The target is the MpsC domain of a Bacillota protein annotated as part of a Na+-translocating, membrane potential-generating system. The site is mostly a face of β-strands, with an acidic loop at one edge.

Target sequence: MGDNLINAFSREKTKPKLSEQQRKKLQHEFKLHMEQYFKQKLGKGVDYTKVTICEDMLVIRGEGFLTEPEKFIAQTPSGRRTIRAARSHVALQHFQDNIRYFEEKLGAKVIHNIGGMEPDKDFWMNTLIFDRSFT

Starting binder, a 90-residue miniprotein: SNEKFSKEEKERLLNAVIVQLAVLLEDDDILNLSPAEVLKILEKSGDKEVSDAFKALVAAVKDPDTPADKVEEAVHRAQQRAIEIFGRKN

This is the structural model for those sequences.
Amino acid sequence: MGDNLINAFSREKTKPKLSEQQRKKLQHEFKLHMEQYFKQKLGKGVDYTKVTICEDMLVIRGEGFLTEPEKFIAQTPSGRRTIRAARSHVALQHFQDNIRYFEEKLGAKVIHNIGGMEPDKDFWMNTLIFDRSFT
Amino acid sequence: SNEKFSKEEKERLLNAVIVQLAVLLEDDDILNLSPAEVLKILEKSGDKEVSDAFKALVAAVKDPDTPADKVEEAVHRAQQRAIEIFGRKN
Repeated sequence: MGDNLINAFSREKTKPKLSEQQRKKLQHEFKLHMEQYFKQKLGKGVDYTKVTICEDMLVIRGEGFLTEPEKFIAQTPSGRRTIRAARSHVALQHFQDNIRYFEEKLGAKVIHNIGGMEPDKDFWMNTLIFDRSFT
Repeated sequence: SNEKFSKEEKERLLNAVIVQLAVLLEDDDILNLSPAEVLKILEKSGDKEVSDAFKALVAAVKDPDTPADKVEEAVHRAQQRAIEIFGRKN
């Protein structure tokens, strides 16, 4: 009964549909956030990051993530298997570290996390699916 | 548990792969296409493993009896093959 103003603020903050301008601003903000995250946590940033917010999804694609030692061992099938295994753990840690940031910024909960990477292309992509649409 | 996804959840996962393809191909027009129209585009790509993986995902989504883990495998395979073929530095 005394919480009407608080509920109104919470509802407005947590679940708005995004305007085109808000969507583009968030995509840029998330791009910078991810680039800073990789630089801080891995000591090497990525050459290119693109973030796409579409419907109920956040898609993060990255290029140029391999370190020089990783590029060296990626020249063999055995080395590529090792990189995929190691980088799958990096992807899990990245997800754990950033899920709440994305959930708070978007006002929604992640219900699926789909990732993939290819060392031969120096390419990585992760998709977070949320429990509501943003667009 | 790994029982079954709802129809809605399977459709979300299929749509996620379509969005991933739009991002990989840098072609937002893909977002307006049906799964059948997307499949035609993939068949033109000249890589049958991408189109076959997407076709298998569509089949897994349509089959009400497909277990959740098999739907997840189909999603992962479709994404992974798309990354292998279309994911490139430019």

The binder lays helices 1 and 5 across target residues that include M57, I114, F123, M125 and I129, with the loop's E55 and D56 alongside. Every structure and outcome here comes from computational prediction of the interface, not from measurement. Each round makes one or more swaps in the working design, initially the starting binder, and is judged against it.

## Round 1

Is swapping L to E at position 24, Q to E at position 79 and G to L at position 87 neutral for binding?

Prediction: No, it is highly detrimental. The variant has no reliable placement on the target. Binder L24 originally rests against target F123 and M125, and binder Q79 against I114 and M125, while G87 hydrogen-bonds through its backbone to target K121. Two carboxylates on a greasy surface are plausibly costly, but the swaps cannot be separated.

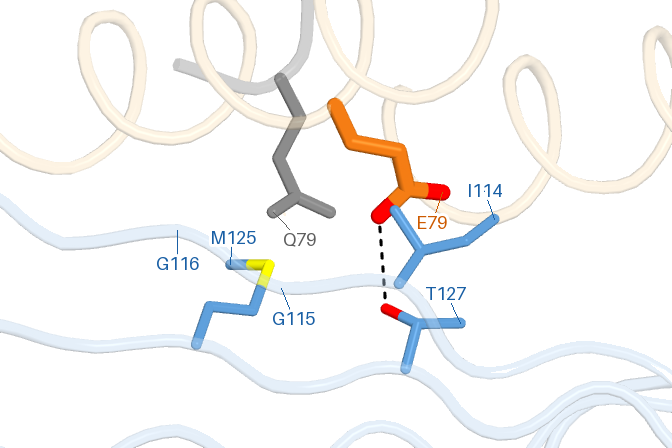
Q to E at position 79 near target I114, G115 and M125, with the old side chain gray, the new one orange and target residues blue. In every panel, a dashed line is a polar contact in that particular model; the discussion ignores those that don't recur across predictions.

## Round 2

Would you expect A to L at position 16 to help the binder engage the target?

Prediction: No, it should hinder engagement. On helix 1, alanine nestles against target M57 and I129. Leucine also reaches I114 and T127, but binder F5 and L13 leave target H112, and binder R12 leaves I111. The extra bulk probably props the helix away.

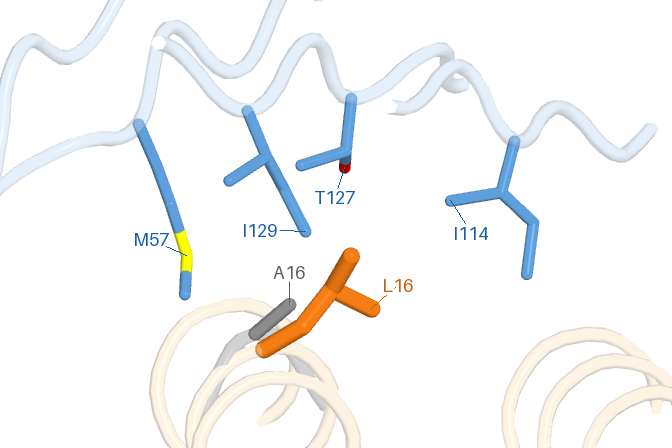
A to L at position 16, with target M57, I114, T127 and I129.

## Round 3

Does Q to Y at position 20 make this a better binder?

Prediction: No, a worse one. Glutamine lies against target M125 and T127 and hydrogen-bonds to T127. Tyrosine keeps M125 and bonds to its backbone, but gives up T127, suggesting that the slimmer amide fits this spot better.

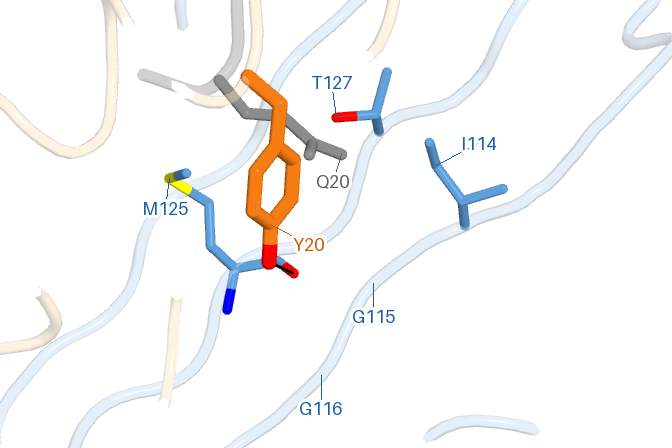
Q to Y at position 20, with target M125 and T127.

## Round 4

After K to R at position 89, does the binder hold the target more or less avidly?

Prediction: More avidly, it seems. In the binder's tail, lysine only grazes target K121, whereas arginine settles against it. Both partners are positive, so the broader guanidinium group may simply offer more contact surface. The swap joins the working design.

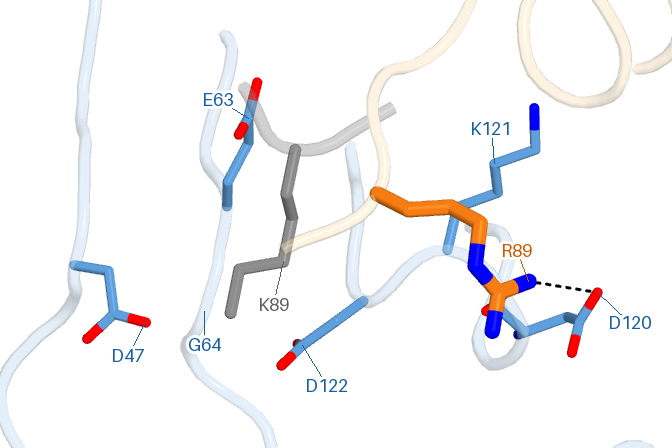
K to R at position 89, with target D47, E63 and K121.

## Round 5

With R to Q at position 12, Q to F at position 80 and I to D at position 83, what would you anticipate?

Prediction: A steep decline in binding, with no trustworthy model of the complex. The swaps remove binder R12's salt bridge to target D56, Q80's hydrogen bond to the target M117 backbone, and I83's nonpolar fit against target G116, F123 and M125. Any of these losses could contribute.

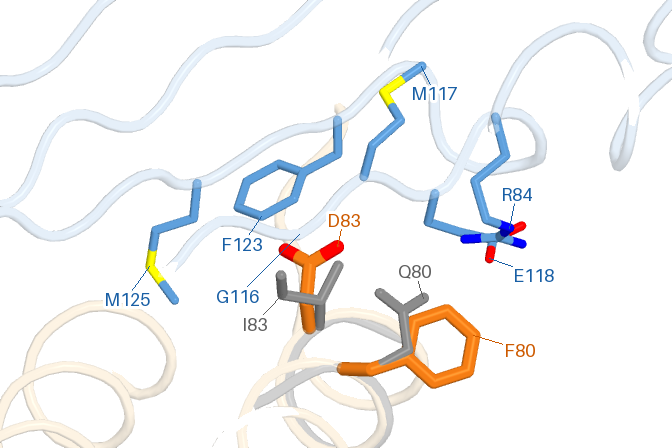
I to D at position 83 and Q to F at position 80, laid onto the earlier design's pose, with target M117, F123 and M125.

## Round 6

Are V to L at position 23, V to A at position 75 and Q to D at position 79 together enhancing, neutral or detrimental for affinity?

Prediction: Detrimental. Leucine keeps valine's contacts with target T52, V59 and R61. On helix 5, however, alanine loses target I114, and aspartate no longer reaches target M125. Thinner coverage of the strands may be the cost.

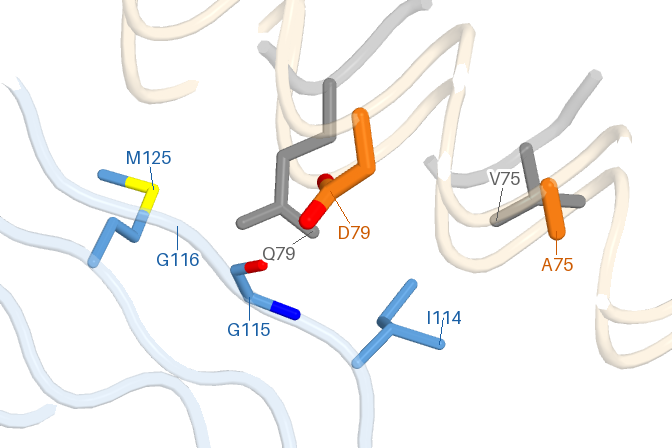
Q to D at position 79 and V to A at position 75, with target I114, G115 and M125.

## Round 7

Is R to A at position 12 a neutral change for binding?

Prediction: No, it is severely detrimental. Arginine forms a salt bridge with target D56 and lies along I111 and I129, while alanine merely brushes I129. This lone swap suggests that a charged tip on a long, partly nonpolar stem anchors helix 1.

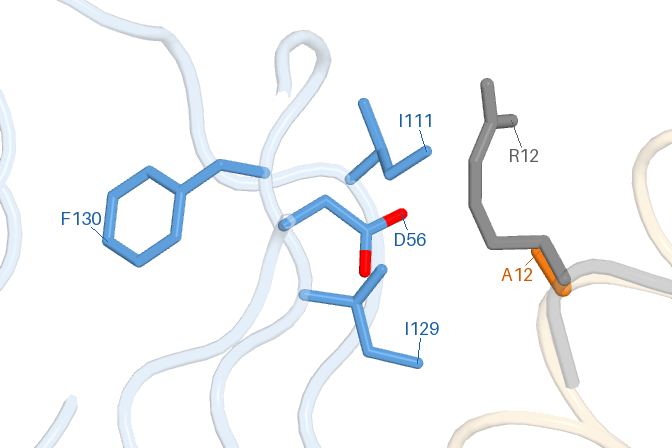
R to A at position 12, with target D56, I111 and I129.

## Round 8

Should V to L at position 75 help the binder engage?

Prediction: No, engagement seems unaffected. Both side chains sit against target I114, and the extra carbon finds no new partner. The working design keeps valine.

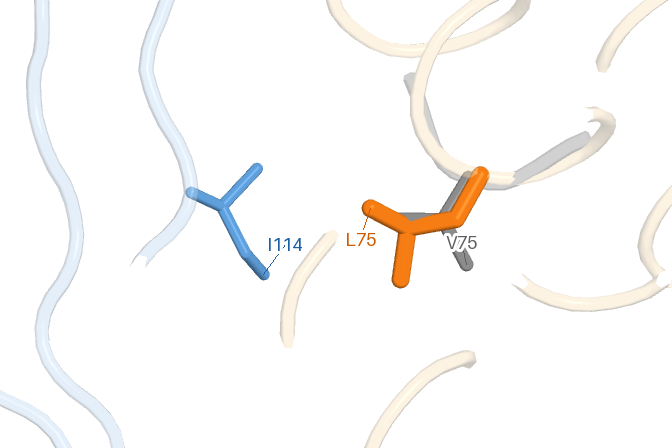
V to L at position 75, with target I114.

## Round 9

Do N to R at position 15, D to N at position 63 and H to N at position 76 make a better binder?

Prediction: Yes, they do. At position 15, a hydrogen bond to target E55 becomes a salt bridge, and arginine also leans on target M57. Binder position 63 stays clear of the target, and position 76 only skims it before and after. Arginine is the likeliest contributor, though this round does not isolate it. All three swaps are carried forward.

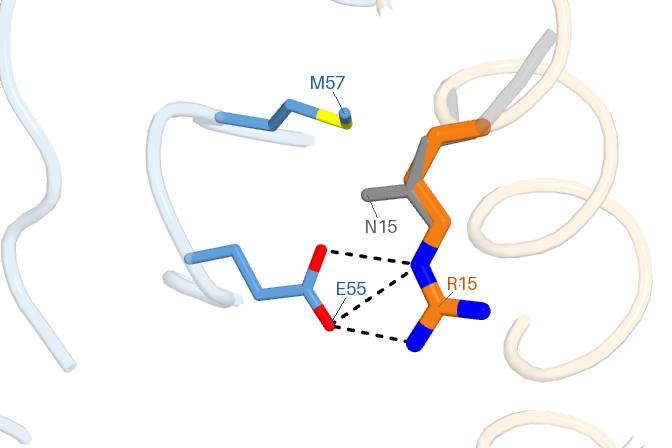
N to R at position 15, with target E55 and M57.

## Round 10

After L to R at position 24, is binding more or less avid?

Prediction: Much less avid, it seems. Leucine covers target F123 and M125. Arginine keeps F123, loses M125 and brings its positive charge close to target R61. Repulsion and lost hydrophobic contact probably compound each other.

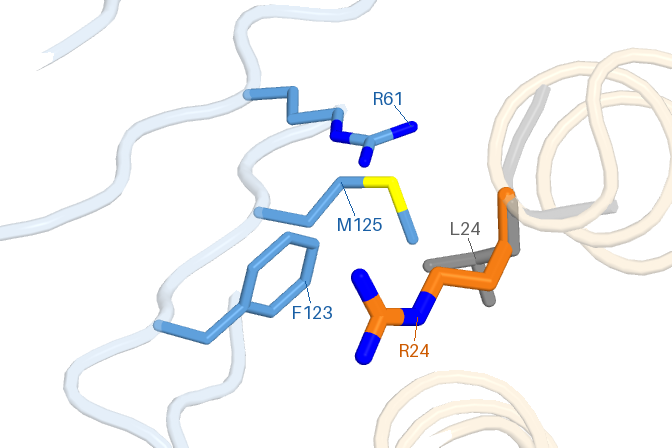
L to R at position 24, with target R61, F123 and M125.

## Round 11

What would you anticipate from K to A at position 44, Q to A at position 79 and I to V at position 85?

Prediction: Essentially no change in binding. Binder position 44 is off the interface. Alanine at 79 surrenders most of glutamine's contact with target I114, G115 and M125, while valine at 85 gains a backbone hydrogen bond to target K121. New salt bridges, from binder E26 to target R61 and binder R89 to target D47, may compensate. None of the swaps is kept.

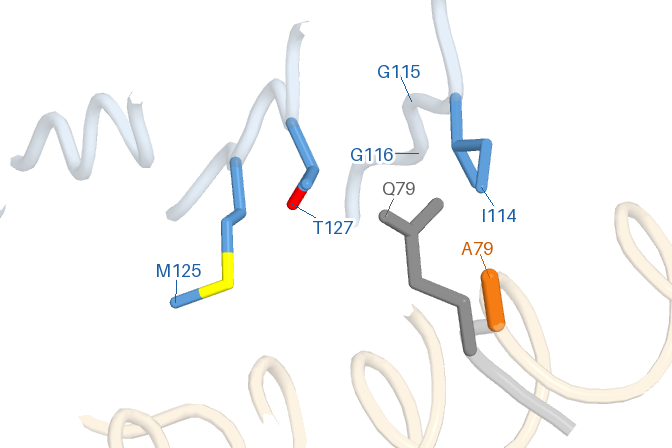
Q to A at position 79, with target I114, G115 and M125.

## Round 12

How would you classify V to A at position 75 alone: enhancing, neutral or detrimental?

Prediction: Detrimental to affinity. Alanine falls short of target I114, and binder R12 and Q79 also shed contacts. Since leucine is tolerated, this position apparently needs enough nonpolar bulk to reach I114. The same swap may account for part of round 6.

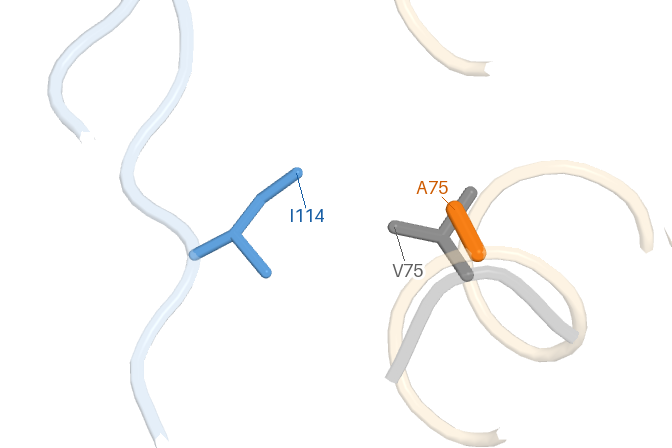
V to A at position 75, with target I114.

## Round 13

Is R to K at position 15 neutral as far as binding goes?

Prediction: No, it is detrimental. Lysine keeps both the salt bridge to target E55 and the contact with M57, so the local contacts do not explain the drop. Farther away, binder Q79 loosens from target G115 and M125. Positive charge alone apparently does not reproduce what arginine provides.

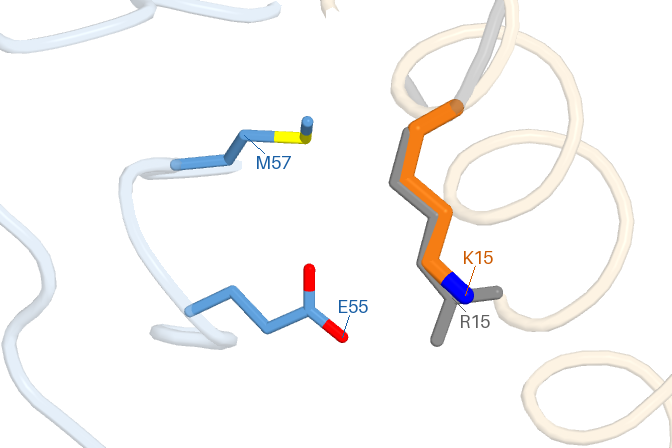
R to K at position 15, with target E55 and M57.

## Round 14

Would you expect Q to L at position 20, V to A at position 75 and N to Q at position 90 to help engagement?

Prediction: No, they should hinder it badly. Leucine keeps target M125 but loses T127 and its hydrogen bond, as tyrosine does in round 3. Alanine again lets go of target I114. The binder's last residue newly meets target Y48 and E63, evidently without making up for the losses.

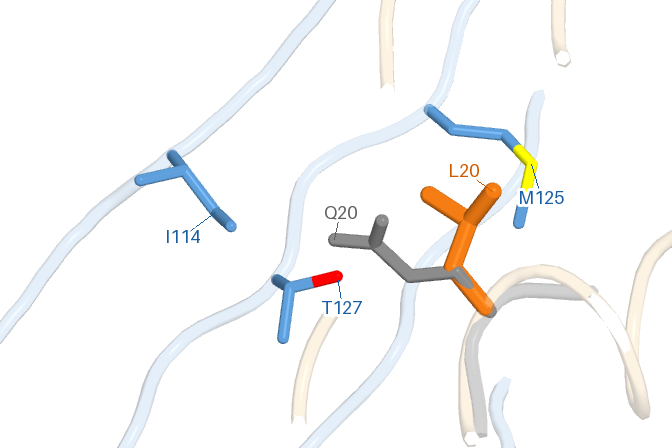
Q to L at position 20, with target I114, M125 and T127.

## Round 15

Do R to F at position 12, G to S at position 87 and R to K at position 88 improve the binder?

Prediction: No, they make it far worse. Phenylalanine retains target I129 but loses I111 and cannot pair with D56. In the tail, serine firms up a faint contact with target F123, and lysine drops arginine's glancing contacts. Given round 7, position 12 is the main suspect.

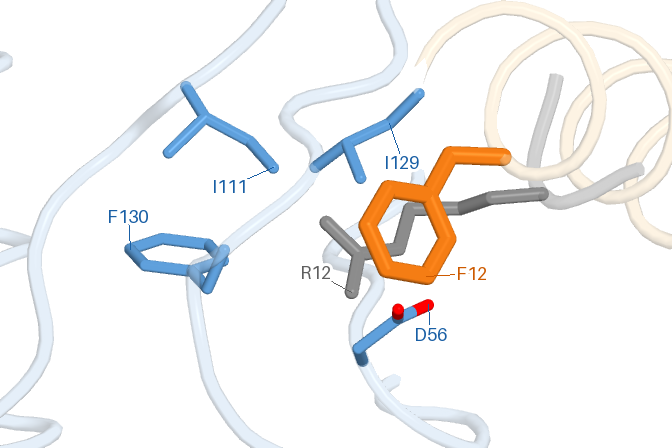
R to F at position 12, with target D56, I111 and I129.

## Round 16

After V to Q at position 23, V to F at position 75 and Q to I at position 80, is binding more or less avid?

Prediction: Far less avid, it seems. Glutamine at 23 leaves target V59 and R61 for K50, and now hydrogen-bonds to T52. Phenylalanine still meets target I114, while isoleucine trades the bond to the target M117 backbone for contact with E118. Helix 1 also loses target I111, H112 and I129, suggesting a shifted binder, with no single swap identifiable as the cause.

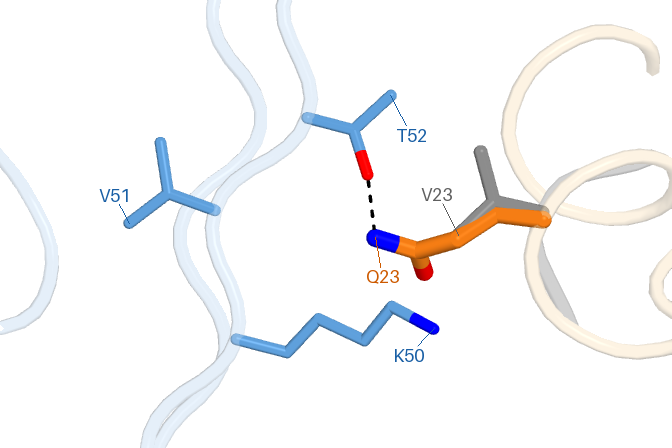
V to Q at position 23, with the old binder laid onto the new pose, near target K50, V51 and T52.

## Round 17

If you tried Q to A at position 79 by itself, what would you anticipate?

Prediction: Essentially no change in binding. Alanine loses target M125 and the G115 backbone bond and only grazes I114, but binder E26 and R88 pick up target R61. Glutamine looks well connected yet seems dispensable, perhaps because other contacts compensate. It stays in the working design.

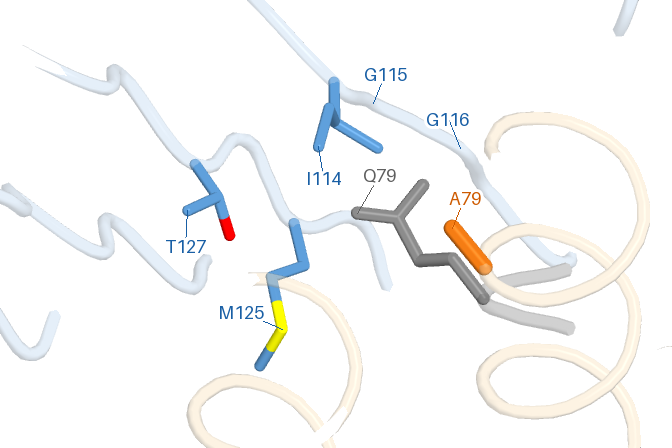
Q to A at position 79, with target I114, G115 and M125.

## Round 18

Are R to Q at position 12, E to D at position 26 and G to E at position 87 enhancing, neutral or detrimental for affinity?

Prediction: Detrimental. Glutamine keeps target I129 but loses I111, and the salt bridge to D56 becomes a hydrogen bond. Aspartate grazes target K50 instead of R61, and glutamate rests against target K121. Binder Q20, Q80 and I83 also lose contacts. The remaining bond to D56 may soften the decline relative to round 7, though the other swaps cloud that comparison.

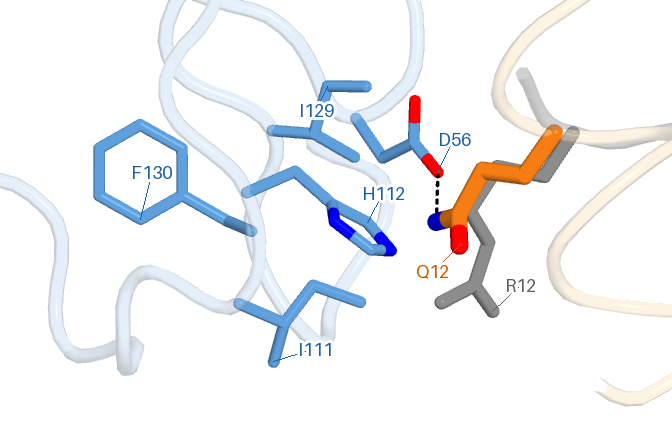
R to Q at position 12, with target D56, I111 and I129.

## What the target wants

The best design overall comes from round 9. It carries N to R at position 15, D to N at position 63, H to N at position 76 and K to R at position 89. Its interface is modelled with confidence, and it is predicted to bind far better than the start.

Final sequence: SNEKFSKEEKERLLRAVIVQLAVLLEDDDILNLSPAEVLKILEKSGDKEVSDAFKALVAAVKNPDTPADKVEEAVNRAQQRAIEIFGRRN

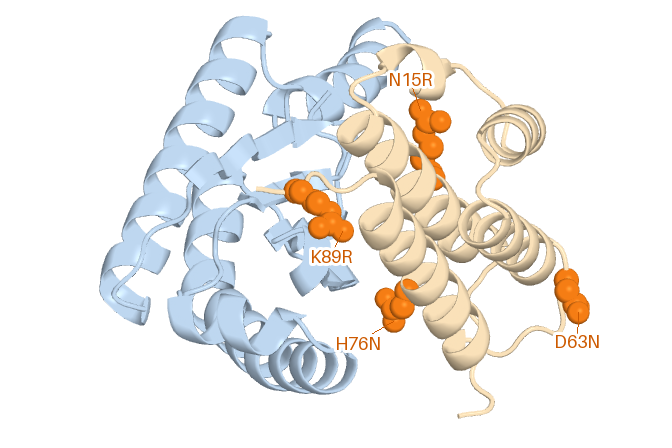
The whole final complex, with the target pale blue, the binder pale orange and side chains that differ from the start as orange spheres.

The predictions favor arginines at binder positions 12 and 15, paired with target D56 and E55 and lying along the neighboring nonpolar residues. Over the strands they favor a small residue at binder position 16, glutamine at 20 to bond with target T127, leucine at 24 against target F123 and M125, and valine or leucine at 75 against target I114.

Binder V23, Q80 and I83 also carry the modelled interface, although they are only ever swapped in combination. Position 79 tolerates alanine. Arginine is favored over lysine at 89, though it makes no firm contact in the final model.

The predictions argue against removing the charge at binder position 12, substituting lysine at 15, adding bulk at 16, giving up the T127 bond at 20 or trimming 75 to alanine. They also disfavor charge facing the target's F123 and M125 patch, most clearly a positive one beside target R61.